Student: What surface does the binder cover on this NifU family Fe-S cluster assembly protein from Thermotogae?

Target: MSLDDLYTDFILSHSNSSPHKGTLEDADLREEARNLSCGDELEIFMALDDGRISHVRFDGHGCAISVASASVMAQLLEGKEILRAREIVRSFLGLFSDDEVVDETLLDDAVVLKQVKRFPMRVKCVTLAWHAVEGMLKDLE

Starting binder, a 65-residue minibinder: DYDYYVDLYSKAVEDYERLIAEYRRLARQGEEGAEEMLEAALDAFTYYVYLRWQARQKAEEARQQ

Folding the sequences together gives this model.
């Protein structure tokens, strides 16, 4: 087990160069996400069109893992129907839960973040944005 | 050629998706060793997804030169 198992270039690329970073002026949904333990402060913006997530943006500050996770989440959820997005979010969060059966094949590039499980202190970082979106999607029917 | 590797790793990802489905089926049936094979297949799947991402990054960088 080495730091290469974290796929550091994946994390740094997403945290430094996300096309999804920024606000969304006409967002249909907006949710703040804060991890006070490590100082992560993110805001997630989502636009909806005919039962589909048309745009996802995020803004704020955080450790590389929290920002990279928000970036890959935004990439994956954009274009998805709401029901499919719920499945994806549940599968991702389930990776970090002891009792969840998950379909990792739904996660596309986000599955790479599974390796954060080896660093329990970072699990809150990697799940922060996903928990915010889970809440946003639960507020929809 | 980085696009060659994107295609190569994408095919590996698809192959492992099918293998994961098969090992899940065998594990549900109680087949000896299937759970261990499933875990190995999931690890390989994750690694090939990462290699595909890496190849895509390099292909994009090459196009921007």
């Amino acid at each position: 087990m080495s730091l290469d198992d974290l796929y550091t270039d994946f994390i740094l690329s997403h945290s430094n160069s996300s096309p999804h970073k920024g606000t969304l002026e006409d967002a249909d949904l907006r949710e703040e996400a804060r991890n006070l333990s490590c100082g992560d402060e993110l805001e997630i913006f989502m636009a909806l069109d005919d039962g589909r997530i048309s745009h996802v943006r995020f803004d704020g500050h955080g450790c590389a893992i929290s920002v990279a996770s928000a970036s890959v989440m935004a990439q994956l959820l954009e274009g998805k129907e709401i029901l499919r997005a719920r499945e994806i979010v549940r599968s991702f969060l389930g990776l970090f839960s002891d009792d969840e059966v998950v379909d990792e094949t739904l996660l596309d590039d986000a599955v790479v973040l599974k390796q954060v499980k080896r660093f329990p202190m970072r699990v809150k970082c990697v799940t922060l944005a996903w928990h915010a979106v889970e809440g946003m999607l639960k507020d929809l029917e | 050629d980085y696009d060659y590797y994107v295609d190569l790793y994408s095919k590996a990802v698809e192959d492992y998706e099918r293998l994961i489905a098969e090992y899940r089926r065998l594990a549900r049936q109680g087949e000896e060793g299937a759970e261990e094979m499933l875990e190995a297949a999931l690890d390989a799947f994750t690694y090939y997804v990462y290699l595909r991402w890496q190849a895509r990054q390099k292909a994009e960088e090459a196009r921007q030169q």

Tutor: A mostly helical patch, where the target's greasy Y7, F10, V111 and V112 lie among acidic D9, E104, D108 and D109. The binder meets it mainly with its second helix. All structures and binding outcomes here are computed, not measured.

Student: Is the binder swap R52->N likely to improve, impair or maintain binding?

Tutor: It likely impairs it severely. R52, on the second helix, forms salt bridges with the target's D108 and D109, which short, neutral asparagine cannot do. The mutant has no reliable pose.

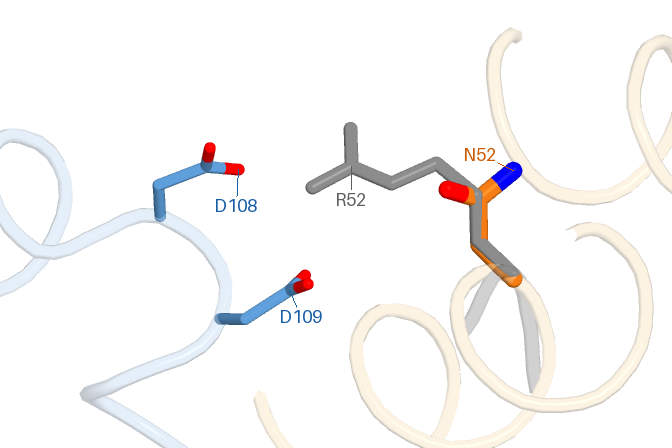
R52->N, overlaid on the earlier pose near D108 and D109, with the old side chain gray, the new orange and target residues blue. The close-ups each come from a single predicted structure, whose polar contacts are dashed; the text counts only contacts that most of the models share.

Student: How would you categorise F45->K with Y50->L?

Tutor: Affinity-enhancing, by prediction, so this becomes the running best. Position 45 trades packing on the target's T105 and V111 for a salt bridge with E104. Position 50 gives up its contact with D9, keeps Y7, F10 and V112, and adds L3 and L6, surroundings that suit leucine. The binder's Y47 also gains L3 and L6, while its R24 and L42 lose contacts. Neither swap can take sole credit.

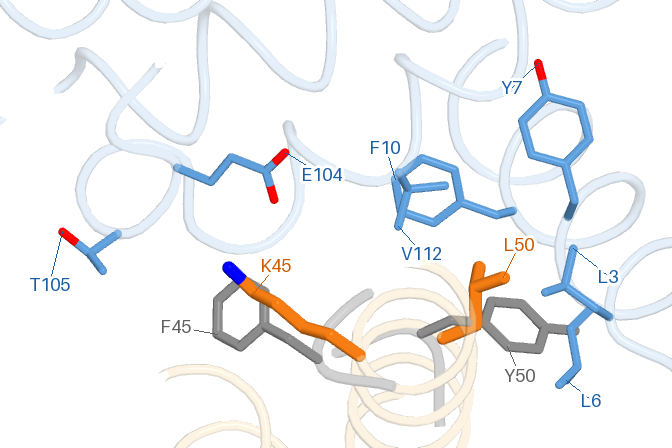
F45->K and Y50->L, with target L3, L6, Y7, F10, E104, T105 and V112.

Student: Might a mutant with T46->K and W53->V bind more poorly?

Tutor: Yes, much poorer binding is expected, with no dependable pose. T46 rests against the target's Q115, and W53 covers D9, F10 and S13. Losing that broad ring may hurt, but so may fitting in a long lysine.

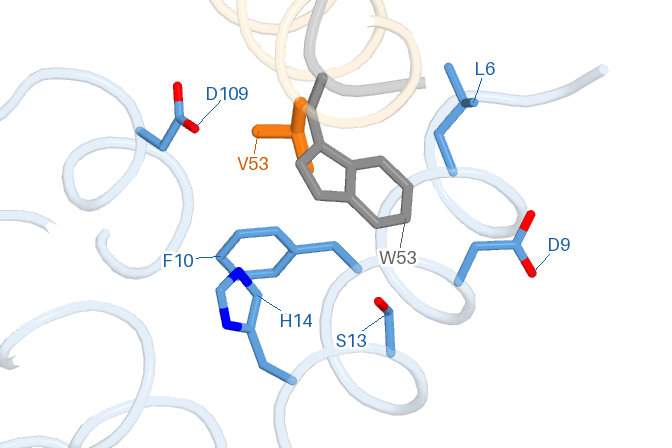
W53->V, with target D9, F10, S13 and D109.

Student: True or false: V49->A with L50->R would boost affinity.

Tutor: False; predicted affinity plunges, and the pose is uncertain. V49 touches the target's D109, V111 and V112, beside L50's greasy pocket. Alanine offers less packing and arginine brings charge into that pocket, so either could be responsible.

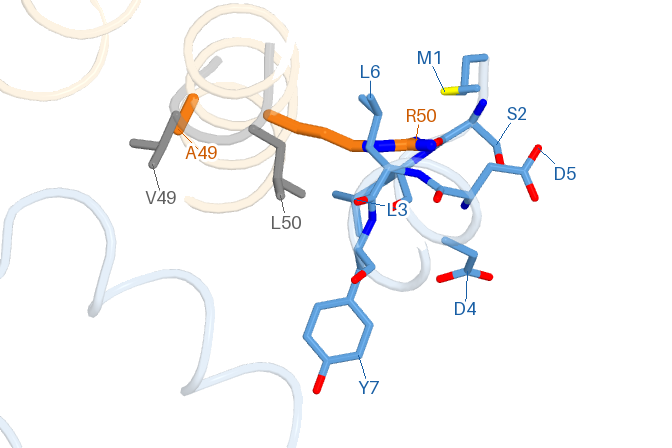
V49->A and L50->R, overlaid on the earlier pose near target L3, L6 and Y7.

Student: Does E17->Q with L50->R make the binder stickier?

Tutor: No, far less sticky in the model, again without a trustworthy pose. E17, on the first helix, leans on the target's T105, and glutamine is similar in size. I suspect the arginine, which both these mutants share.

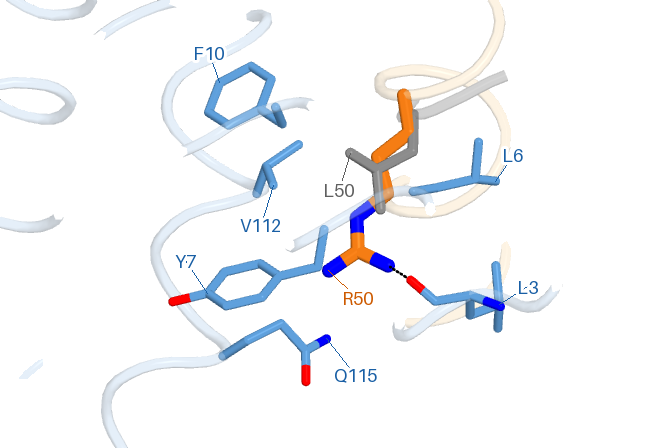
L50->R, with target L3, L6, Y7, F10 and V112.

Student: How does E17->M with L50->F look?

Tutor: Very poor; predicted binding collapses and no convincing pose emerges. Phenylalanine may fit leucine's pocket badly, yet tyrosine sat there originally, so bulk alone is a weak explanation. Methionine beside the target's T105 could also matter.

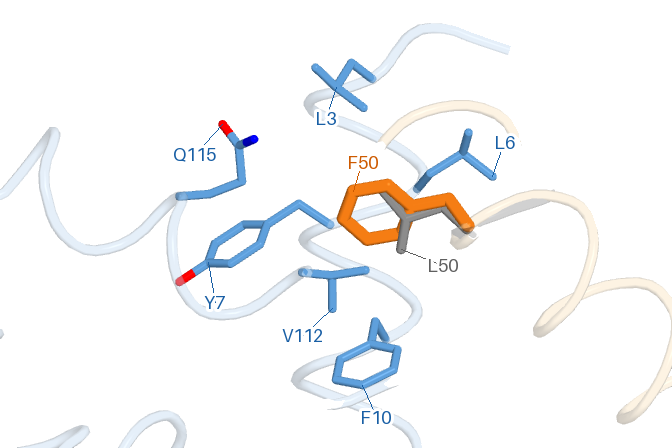
L50->F, with target L3, L6, Y7, F10 and V112.

Student: What is your estimate for Y47->D?

Tutor: It likely impairs binding. The binder's Y47 lies against the target's L3 and L6, while aspartate reaches only L3. A small charged group probably covers leucines poorly, despite a new hydrogen bond from the binder's T46 to K114.

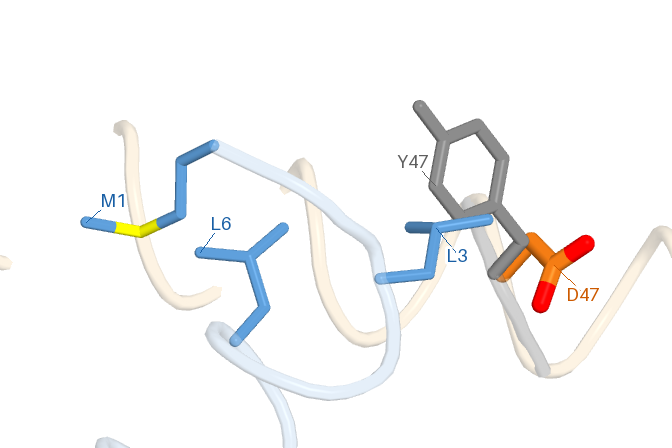
Y47->D, with target M1, L3 and L6.

Student: Which category fits T46->H with Y47->W?

Tutor: Affinity-reducing, in the prediction. Position 46 leaves the target's Q115, hydrogen-bonds to E104 and packs against V111 and K114. Tryptophan at 47 keeps L3 but misses L6, as aspartate did. That loss may matter, though the swaps' effects can't be separated.

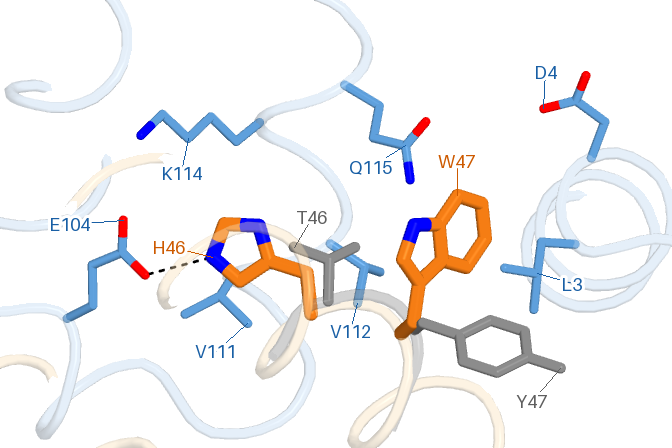
T46->H and Y47->W, with target L3, E104, V111, K114 and Q115.

Student: Should we expect poorer binding from K45->Y?

Tutor: No; predicted binding is similar, and K45 stays. Tyrosine exchanges the salt bridge with the target's E104 for packing on T105 and V111, much like the original phenylalanine. Gains and losses elsewhere seem to balance. This hints that L50 drove the earlier improvement.

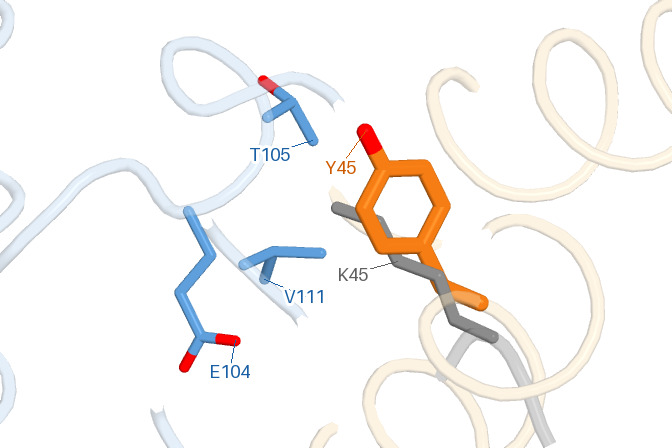
K45->Y, with target E104, T105 and V111.

Student: True or false: E17->Q alone would raise affinity.

Tutor: False; computed affinity stays about level. Glutamine only grazes the target's T105, so glutamate's closer contact seems dispensable. That points to L50->R as the harmful swap in their earlier pairing.

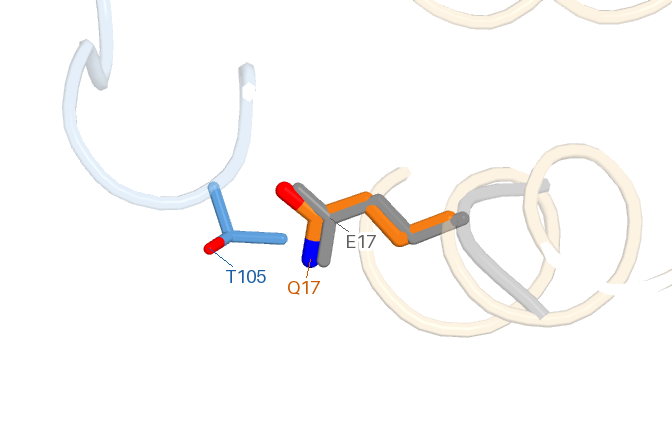
E17->Q, with target T105.

Student: Does R52->N make the running best stickier?

Tutor: No, it is predicted to be less sticky. Asparagine makes no lasting contact where arginine paired with the target's D108 and D109, and the binder's V49 also loses D109. This acidic pair appears to want a long, positive partner.

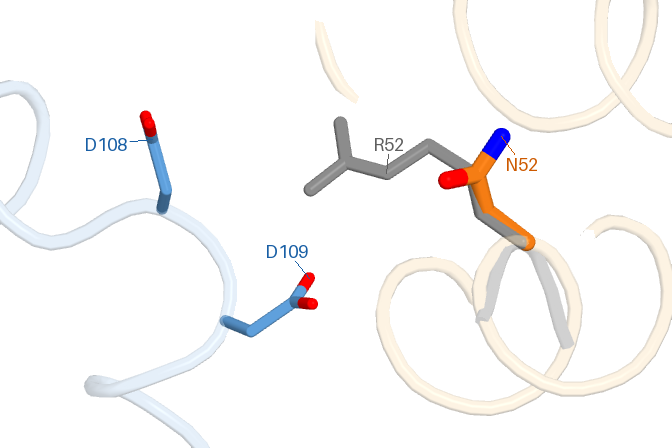
R52->N, with target D108 and D109.

Student: What is the outlook for E17->P with Y47->R?

Tutor: Very poor; modelled binding deteriorates sharply. Proline loses the target's T105 and may distort the first helix. Arginine hardly reaches L3 and L6, which tyrosine covered, and the binder's Q54 also loses L6. Both swaps are plausible causes.

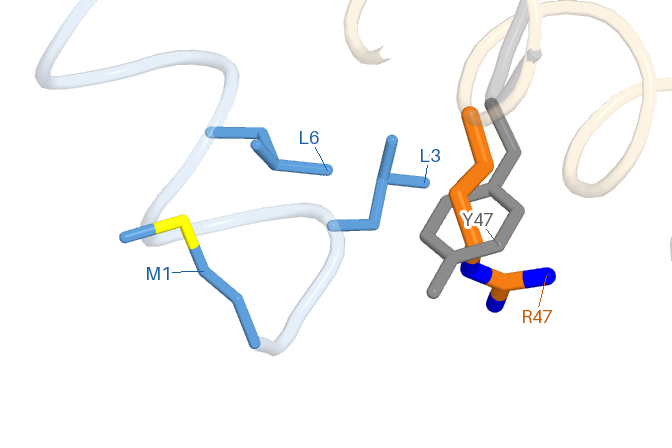
Y47->R, with target M1, L3 and L6.

Student: Would L42->W improve, impair or maintain binding?

Tutor: It likely improves it, giving a new running best. The binder's L42, on the second helix, merely brushes the target's E104 and K114. Tryptophan packs against both and against V111, its broad ring apparently covering surface that leucine could not reach. The binder's K45 trades its E104 salt bridge for packing on V111, and R56 gains a bridge to D108.

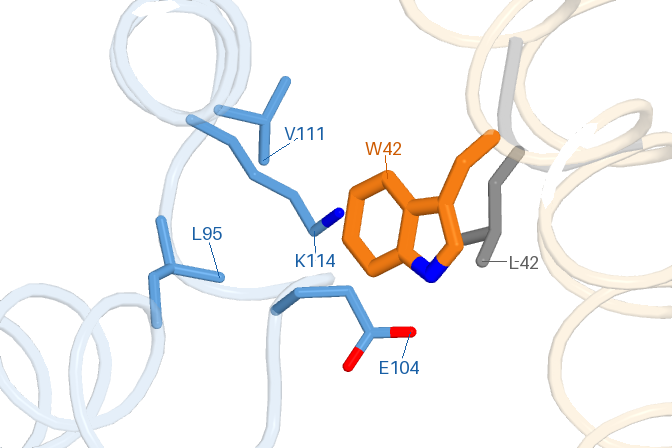
L42->W, with target L95, E104, V111 and K114.

Student: With W42 in place, how would you classify Y47->D?

Tutor: Strongly affinity-reducing, by prediction. Position 47 again loses the target's L6. The binder's L50 also loses L3, L51 loses L6, and D43 loses its salt bridge with R118. Tyrosine seems to support the packing around it.

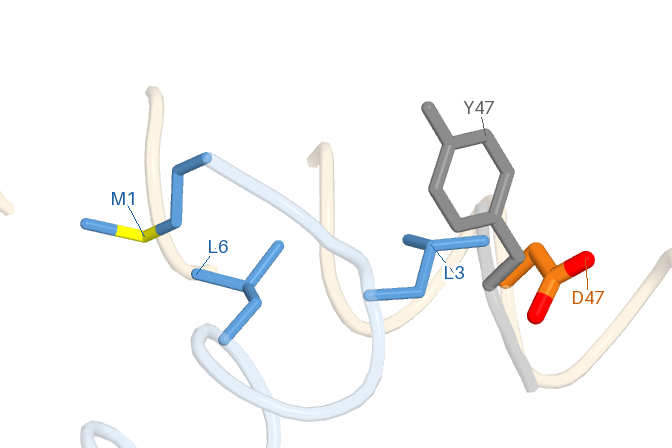
Y47->D, with target M1, L3 and L6.

Student: Might V49->T bind more weakly?

Tutor: No; binding should be similar, by prediction. Threonine keeps the target's V112 but drops D109 and V111. It shares valine's branched shape, which may be enough here. V49 is retained.

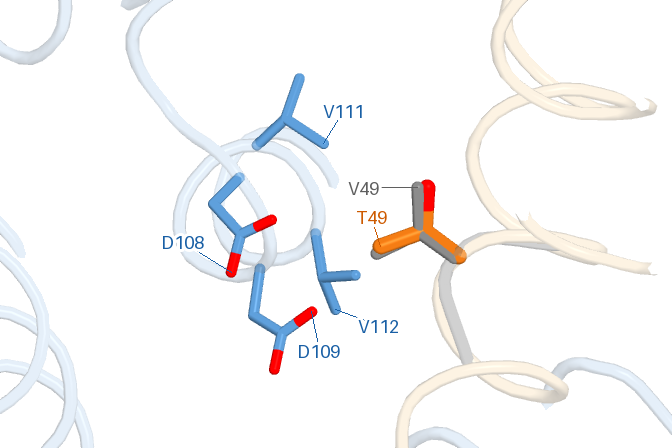
V49->T, with target D108, D109, V111 and V112.

Student: True or false: E17->G would boost affinity.

Tutor: False; predicted affinity holds roughly steady. Glycine leaves the target's T105 and only skims E104, which the binder's K45 bridges again. The side chain at 17 seems to contribute little.

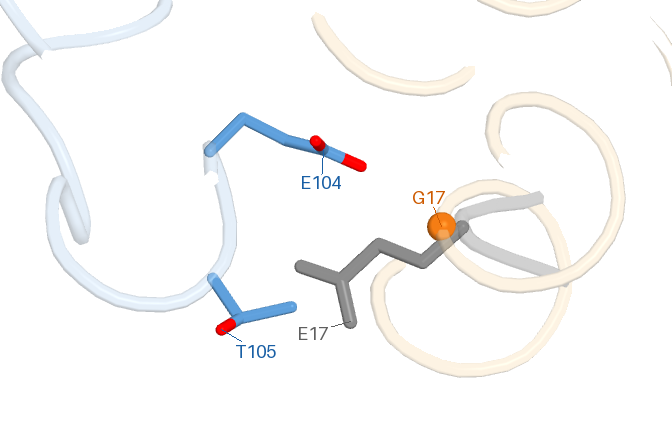
E17->G, with target E104 and T105.

Student: Is the binder stickier with Q54->K and K58->M?

Tutor: No, about equally sticky in the model. Position 54 trades packing on the target's L6 for a salt bridge with D9. Position 58, farther along the second helix, has no persistent contact as either residue.

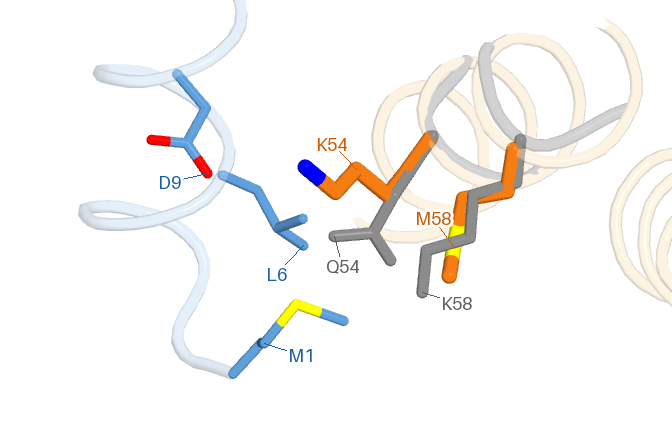
Q54->K and K58->M, with target M1, L6 and D9.

Student: How does Y47->D with V49->T look?

Tutor: Very poor; predicted binding falls steeply. Threonine keeps all of valine's contacts this time, but aspartate again misses the target's L6, and the binder's D43 and L50 lose R118 and L3 respectively. Given each swap's result alone, aspartate is the probable cause.

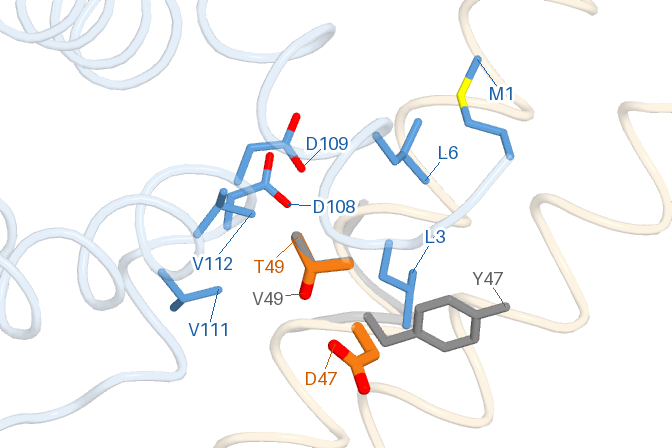
Y47->D and V49->T, with target L3, L6, D109, V111 and V112.

Student: What is your estimate for Q54->K alone?

Tutor: It likely maintains binding, so Q54 stays. Lysine again pairs with the target's D9 in place of glutamine's packing on L6. The new salt bridge may simply offset the lost contact.

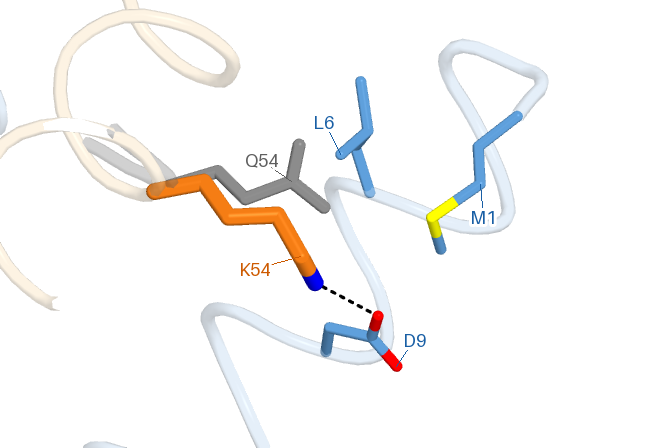
Q54->K, with target M1, L6 and D9.

Student: Which design is best overall?

Tutor: The one carrying L42->W, F45->K and Y50->L. It is predicted to bind far better than the start, with a confidently modelled interface.

Final binder: DYDYYVDLYSKAVEDYERLIAEYRRLARQGEEGAEEMLEAAWDAKTYYVLLRWQARQKAEEARQQ

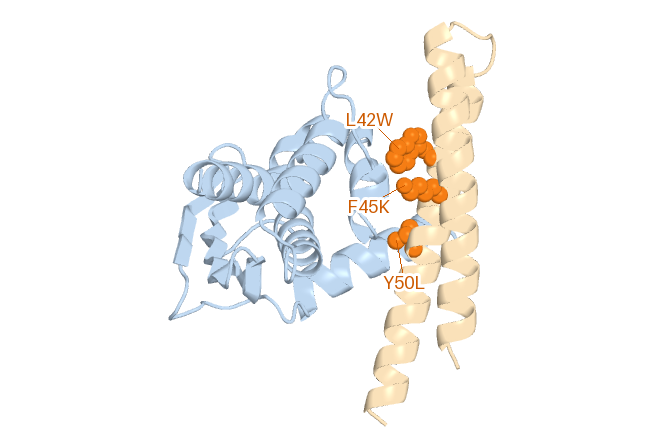
The final complex, with the target pale blue, the binder pale orange and side chains that differ from the start as orange spheres.

Student: So what does this target want from a binder?

Tutor: The predictions favor a helix with a greasy core and charged partners beside it. They prefer leucine at binder position 50, among the target's L3, L6, Y7, F10 and V112, and tyrosine at 47, covering L3 and L6. Tryptophan at 42 suits E104, V111 and K114, and arginine at 52 pairs with D108 and D109. W53 over F10 and T46 near Q115 look worth keeping, though they were only changed alongside other residues.

Positions 17, 45, 49 and 54 appear more forgiving, accepting glutamine or glycine, tyrosine, threonine and lysine respectively. The predictions argue against charge at 47 or 50 and against a short, neutral residue at 52.